The target is a PEGA domain-containing protein from a marine sediment metagenome.

Target sequence: MPVTTTKIVPFLEKAELSVNTTPVKGDVAIDGKRWGKAPLLGQFAAGSYEISFGAVEGYDSPGPERVTLRAGVLIGVTAEYKGAEERRLRVRYA

Starting nanobody, numbered sequentially along the chain: QVQLQESGGGLVQPGGSLRLSCTASESDDDLLAMGWYRQISGKERELVARINLPMGTTDYSDSVKGRFTITRDNTKNTVYLQMNSLKRGDTAVYYCNAYYWEGTDLEEIWGQGTQVTVSS

Folding the sequences together gives this model.
Amino acid sequence: MPVTTTKIVPFLEKAELSVNTTPVKGDVAIDGKRWGKAPLLGQFAAGSYEISFGAVEGYDSPGPERVTLRAGVLIGVTAEYKGAEERRLRVRYA
Amino acid sequence: QVQLQESGGGLVQPGGSLRLSCTASESDDDLLAMGWYRQISGKERELVARINLPMGTTDYSDSVKGRFTITRDNTKNTVYLQMNSLKRGDTAVYYCNAYYWEGTDLEEIWGQGTQVTVSS
């Protein structure tokens, strides 16, 4: 199952977001606009944002996540891609 | 785990220059940012300079803009802080700092600190 974790790390007066993906590196979009290939680090105005993830061959993409960014905080988000074969095995056992 | 190796620092007269270096240990982890904070005696640690490694953008505190420059060595996990036109107010312990992803964990690590003293 996709896993999103958040870590708060004190930093400057601006809001920061880092997005990573595992076990493969996916493309990341913020509010529908492509940002780049993970891992990424960027500064943002405080506010609410939707993080979404592009397809990677052989994997099921994690679903979108909403994050709220605050000035002076670095938030880290990790999303997990599941291998298509691994997903089929999990369904078989459930 | 990433470890930081710092070098540089020392005693310099006002108007002088120093260069600090910081090397992150080799690892499979993804480095996100490296930079320098300083702690002036009796004060809280403050940002000096920082480089966003994926994007190459830099941030500087207002007190050092135009005097300090952070650069990276593209072939190594090393950053340099060139400190020009040093003032007595720059006297501090300078700490290298890095952020990196270790699997699903966002980690922060600090160097041991390097003393810079600006005095005649």

All structures and effects on binding described here were computed, and none was measured in a laboratory.

## Step 1: L32H+L106T

The binder's Leu32, in CDR1, lay lightly against target Ser18 and Pro39 to Leu41. Leu106, in CDR3, rested on target Lys7 and Leu74 and made a backbone hydrogen bond to Lys7.

The predicted verdict on L32H+L106T was a large loss, so the starting design remained the template. The variant could not be placed reliably on the target. Both edits made a leucine site more polar, but their effects could not be separated.

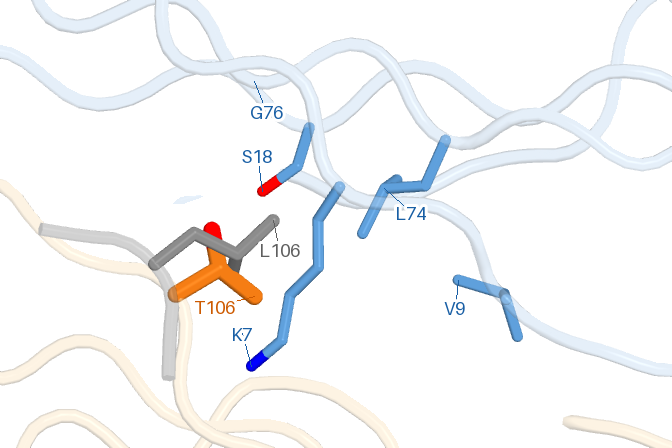
L106T near target Lys7 and Leu74, with the old side chain in gray, the new one in orange and target residues in blue. Here and below, any dashes link polar atoms that lie close in one sampled model; some don't hold up in repeat predictions, and the text doesn't count them.

## Step 2: N52R

The binder's Asn52, in CDR2, touched target Leu41 and hydrogen-bonded to its backbone.

With N52R, predicted binding appeared essentially unaffected, and the template stayed. Arg52 lay along target Leu41 and Gln43 without that bond. Binder Asp59 lost its bond to Gln43, while Leu32 settled against Leu41. The added surface contact may have offset the lost hydrogen bonds.

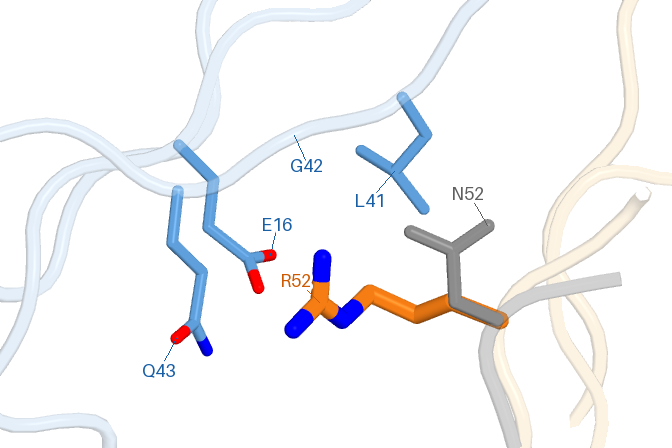
N52R beside target Leu41 and Gln43.

## Step 3: Y99L

The binder's Tyr99, in CDR3, leaned on target Val9 and Leu74.

The Y99L mutant was expected to bind more avidly and became the template. Leu99 kept only the Leu74 contact, but binder Leu32 now met target Leu41. A smaller, wholly nonpolar side chain probably let the two hydrophobic surfaces fit more closely.

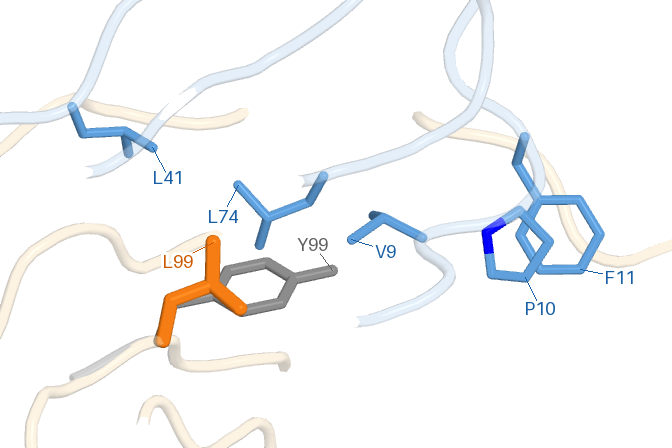
Y99L near target Val9, Leu41 and Leu74.

## Step 4: L32H+L99P+L106A

Binder Leu32 touched target Pro39 and Leu41. Leu99 and Leu106 shared target Leu74, and Leu106 also bonded to Lys7 through its backbone.

Following these edits, modelled binding was far weaker, and they were dropped. The binder took a different pose, with His32 hydrogen-bonding to target Ser18, Val77 and Thr78. Pro99 only grazed Leu74, and Ala106 had no consistent partner. The new bonds evidently could not replace the leucines' hydrophobic contacts.

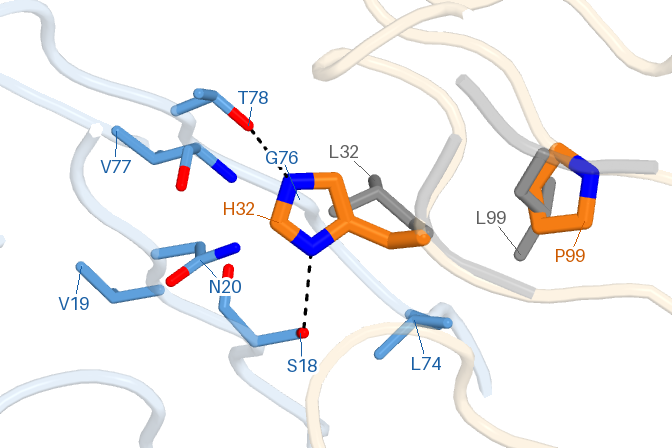
L32H and L99P near target Ser18, Leu74, Val77 and Thr78, with the template laid onto the variant's pose.

## Step 5: D30N+M55F+E108N

Binder Asp30, in CDR1, formed a salt bridge with target Lys25 and touched Pro39. Met55, in CDR2, brushed target Leu41, and Glu108, in CDR3, brushed Val9.

The computed verdict was a gain, and all three edits entered the template. Asn30 hydrogen-bonded to Lys25, Asn108 lay loosely by target Lys7, and both Phe55 and binder Leu32 reached target Leu40. Binder Tyr37 lost contact with target Phe11. Better burial of Leu40 was a plausible cause, though no edit was tested alone.

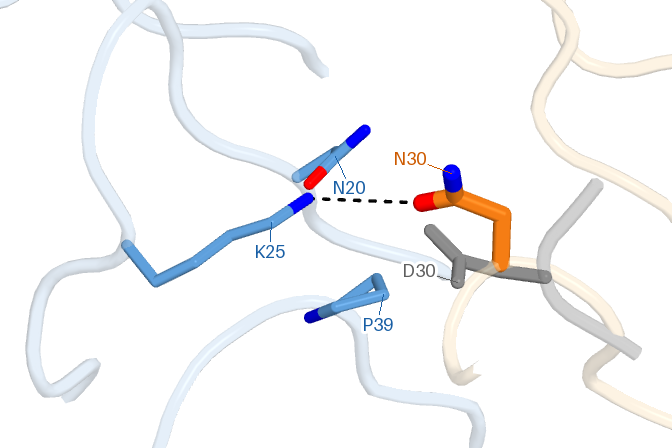
D30N near target Lys25 and Pro39.

## Step 6: F55E+D59A+G103S

Binder Phe55 covered target Leu40, Asp59 in CDR2 hydrogen-bonded to Gln43, and Gly103 in CDR3 skimmed Asn20.

In their presence, these edits appeared to diminish predicted binding, so the template was kept. Glu55 and binder Leu32 both lacked the Leu40 contact, and Asn30 lost its bond to target Lys25. Ala59 touched target Phe11 instead of Gln43, while Ser103 changed little. A carboxylate was probably a poor cover for Leu40, though the missing bonds may also have mattered.

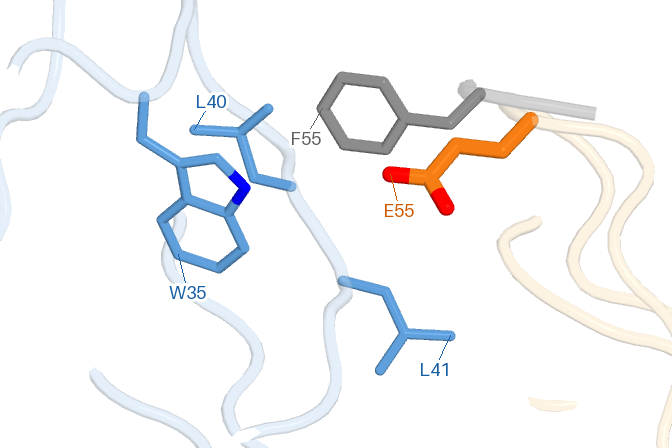
F55E near target Trp35, Leu40 and Leu41.

## Step 7: L32F+P54L+T104Y

Binder Leu32 spanned target Pro39 to Leu41, and Pro54 in CDR2 grazed Pro39. Thr104, in CDR3, touched target Thr78 and bonded to it through the backbone.

This mutant was predicted to bind far less avidly and was discarded. Phe32 missed Leu40, Leu54 met Pro39, and Tyr104 reached target Val3, Thr22 and Glu80. Binder Asn30, Asn52 and Asp59 all lost their hydrogen bonds, suggesting that the added bulk had unseated CDR1 and CDR2.

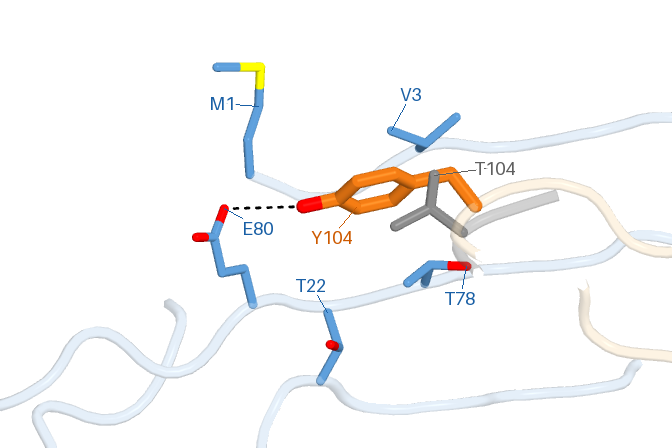
T104Y among target Val3, Thr22, Thr78 and Glu80.

## Step 8: R50H+N52M

In CDR2, binder Arg50 formed a salt bridge with target Glu16, and Asn52 bonded to the backbone of target Leu41.

Following R50H+N52M, the binder was expected to bind much more weakly, and the template stood. His50 hardly reached Glu16, Met52 lay on target Leu41 and Gln43, and the contacts with target Lys25 and Leu40 disappeared. Since step 2 had tolerated losing the Asn52 bond, the broken salt bridge was the likelier cause.

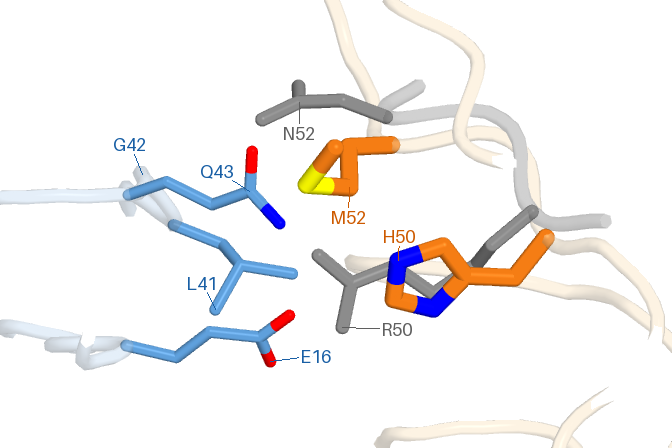
R50H and N52M near target Glu16, Leu41 and Gln43.

## Step 9: D29Y+W101L

Binder Asp29, in CDR1, made slight contact with target Pro39. Trp101, in CDR3, hydrogen-bonded to target Ser18 and lay across Asn20, Gly76 and Val77.

The predicted verdict was a large loss, and neither edit was kept. No dependable binding geometry emerged. Leucine has neither the broad ring nor the hydrogen-bond donor of tryptophan, which made W101L the main suspect, although D29Y could have contributed.

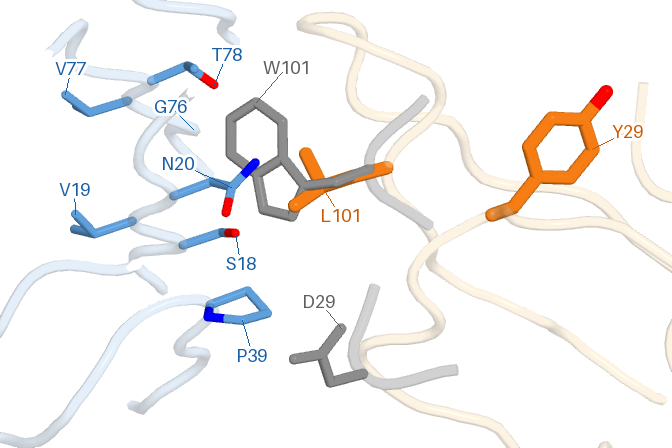
W101L and D29Y near target Ser18, Asn20, Pro39 and Gly76.

## Step 10: L32R+A33W+N52P

Binder Leu32 rested on target Pro39 to Leu41, its neighbor Ala33 brushed Leu41, and Asn52 bonded to the Leu41 backbone.

With these edits, modelled binding appeared greatly diminished, leaving the template unchanged. The variant's position on the target was uncertain. Charge and bulk may have crowded the hydrophobic patch, and proline may have distorted CDR2.

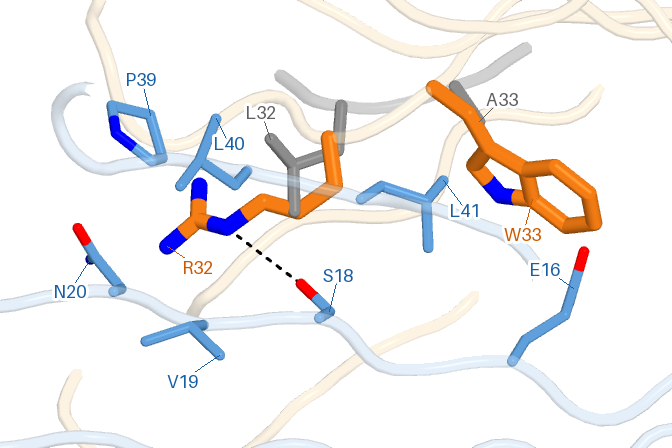
L32R and A33W near target Ser18, Pro39, Leu40 and Leu41.

## Step 11: D59Q+N108E

Binder Asp59 hydrogen-bonded to target Gln43, while Asn108 sat at the fringe of target Lys7.

The double mutant was expected to bind about as the template did and was not adopted. Gln59 preserved the bond, Glu108 stayed peripheral, and binder Trp101 added contact with target Thr78. Position 59 apparently needed no charge to pair with Gln43.

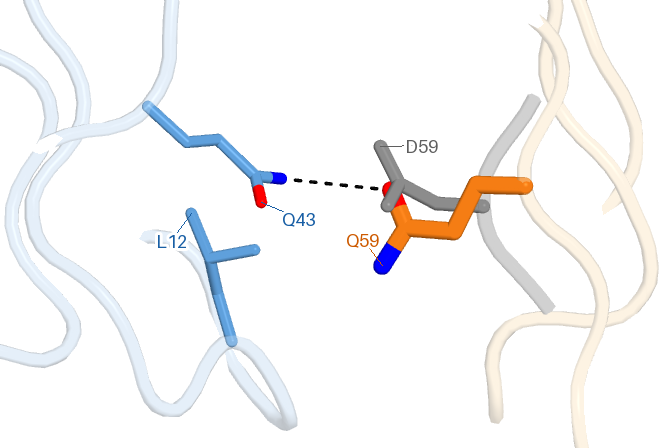
D59Q near target Leu12 and Gln43.

## Step 12: P54I+Y100M

Binder Pro54 grazed target Pro39, and Tyr100, in CDR3, had no lasting contact with the target.

Following P54I+Y100M, the binder was predicted to bind more strongly, and this variant became the template. Ile54 only skimmed target Pro39 to Leu41, and Met100 found no partner. Binder Asn30 lost its bond to target Lys25, Leu32 left Leu40, and Thr104 lost its backbone bond to Thr78. The contacts did not explain the gain.

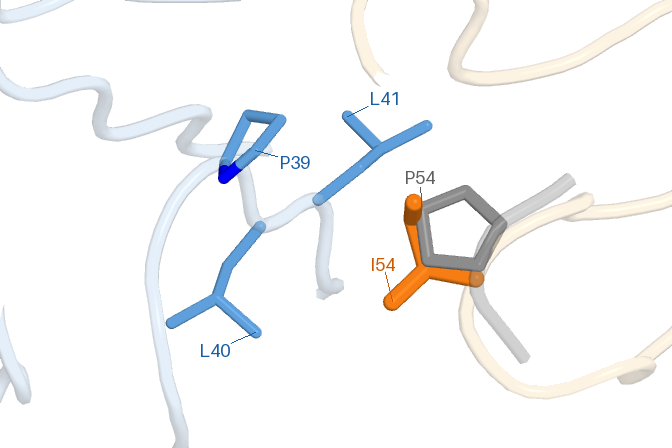
P54I beside target Pro39, Leu40 and Leu41.

## Step 13: T104Y+E107D

Binder Thr104 touched target Thr78, its backbone now bonding to Thr5. Glu107, also in CDR3, formed a salt bridge with target Lys7.

The computed verdict was neutral, so the template stayed. Tyr104 lay on target Thr22 and Thr78, the shorter Asp107 lost Lys7, and binder Asn30 regained target Lys25. These changes may have cancelled out. The result also suggested that T104Y alone had not caused the loss in step 7.

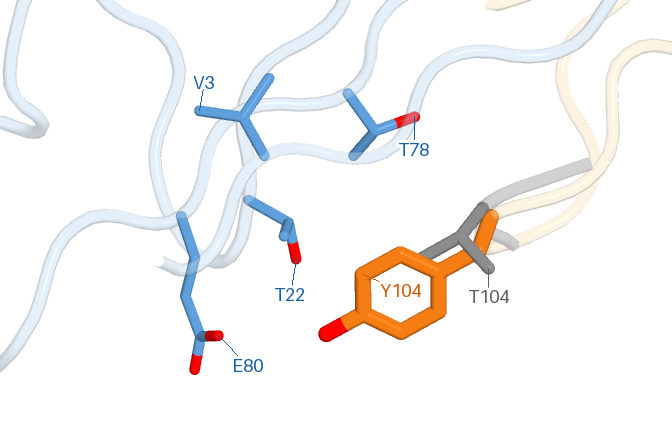
T104Y near target Thr22 and Thr78.

## Step 14: D29L+L32W

In this template, binder Asp29 formed a salt bridge with target Lys25, and Leu32 touched target Pro39 and Leu41.

In the presence of D29L+L32W, predicted binding appeared sharply diminished, and both edits were dropped. No trustworthy complex was obtained. Leucine could not form the salt bridge, and tryptophan was probably too large for position 32.

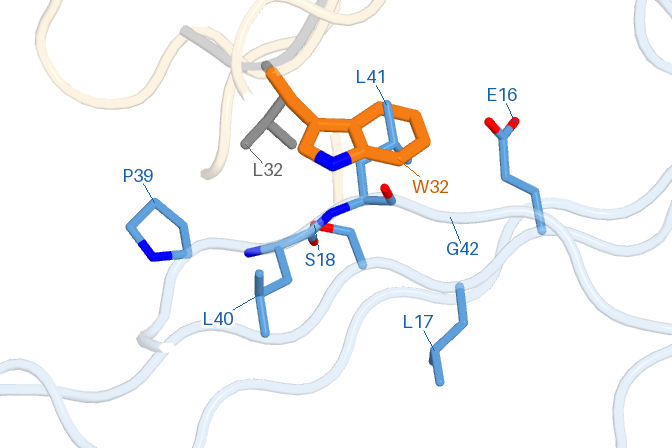
L32W near target Pro39, Leu40 and Leu41, with the variant laid onto the template's pose.

## Step 15: D29S+I54F+D59F

Binder Asp29 paired with target Lys25, Ile54 skimmed Pro39 to Leu41, and Asp59 bonded to Gln43.

This mutant was expected to bind far less avidly and was set aside. Ser29 only brushed Pro39, Phe54 pressed on Pro39 and Leu40, and Phe59 met target Leu12. The extra hydrophobic contact apparently did not repay the loss of both polar links.

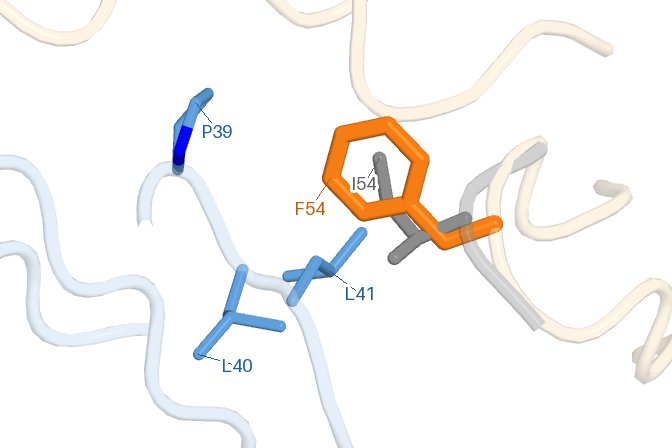
I54F beside target Pro39, Leu40 and Leu41.

## Step 16: L32Q

Binder Leu32 lay against target Pro39 and Leu41.

Following L32Q, modelled binding was weaker, and the template was retained. Gln32 kept Leu41 and hydrogen-bonded to target Ser18 but lost Pro39. This single edit suggested that a snug nonpolar fit was worth more here than a hydrogen bond.

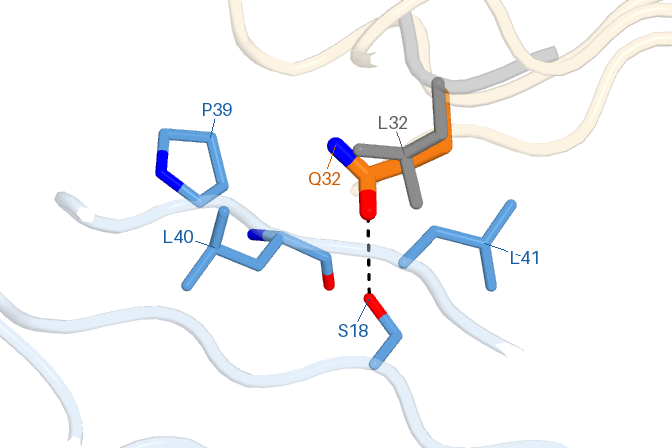
L32Q among target Ser18, Pro39 and Leu41.

## Step 17: E102R+D105R

In CDR3, binder Glu102 had no regular partner, and Asp105 grazed target Thr5.

The predicted verdict was neutral, and the template stayed. Neither arginine engaged the target consistently, so both charge reversals probably faced solvent.

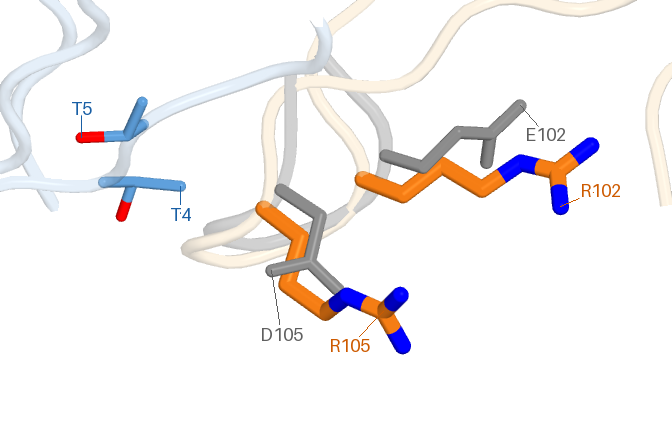
D105R and E102R near target Thr4 and Thr5.

## What the predictions favor

The best design was the step 12 template, carrying D30N+P54I+M55F+Y99L+Y100M+E108N. It had a confidently modelled interface and was predicted to bind far better than the start.

Final sequence: QVQLQESGGGLVQPGGSLRLSCTASESDDNLLAMGWYRQISGKERELVARINLIFGTTDYSDSVKGRFTITRDNTKNTVYLQMNSLKRGDTAVYYCNALMWEGTDLENIWGQGTQVTVSS

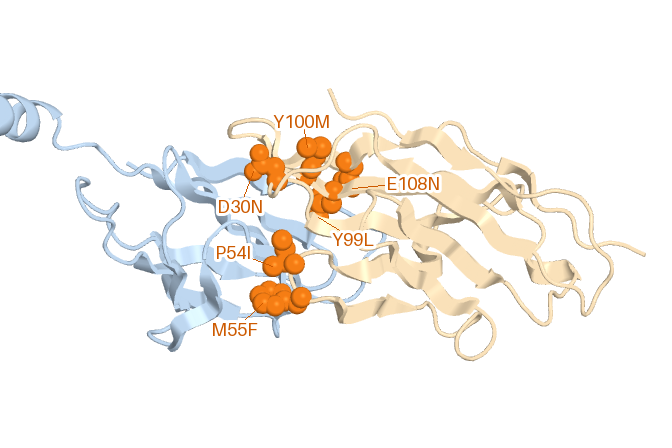
The final complex, with the target pale blue, the binder pale orange and side chains that differ from the start as orange spheres.

The predictions favored well-fitted hydrophobic side chains on the binder: Leu32 against target Pro39 and Leu41, Phe55 against Trp35 and Leu40, Leu99 against Leu41 and Leu74, and Leu106 against Lys7 and Leu74. Binder Trp101 supplied a broad ring over the target's strands and a bond to Ser18, while framework Tyr37 and Arg45 met target Phe11.

Around these, the models favored a long, positive side chain at binder position 50 for target Glu16, an acid at 29 for Lys25, and a hydrogen-bonding group at 59 for Gln43. Positions 52, 102, 104, 105, 107 and 108 each tolerated some change.

The clearest thing to avoid was replacing Leu32, since every variant with a polar, charged or aromatic residue there was predicted to bind worse. Shrinking Trp101 or Leu106, charging position 55 and removing salt bridges to target Glu16 or Lys25 at positions 50 and 29 also accompanied predicted losses, though only in combination with other edits.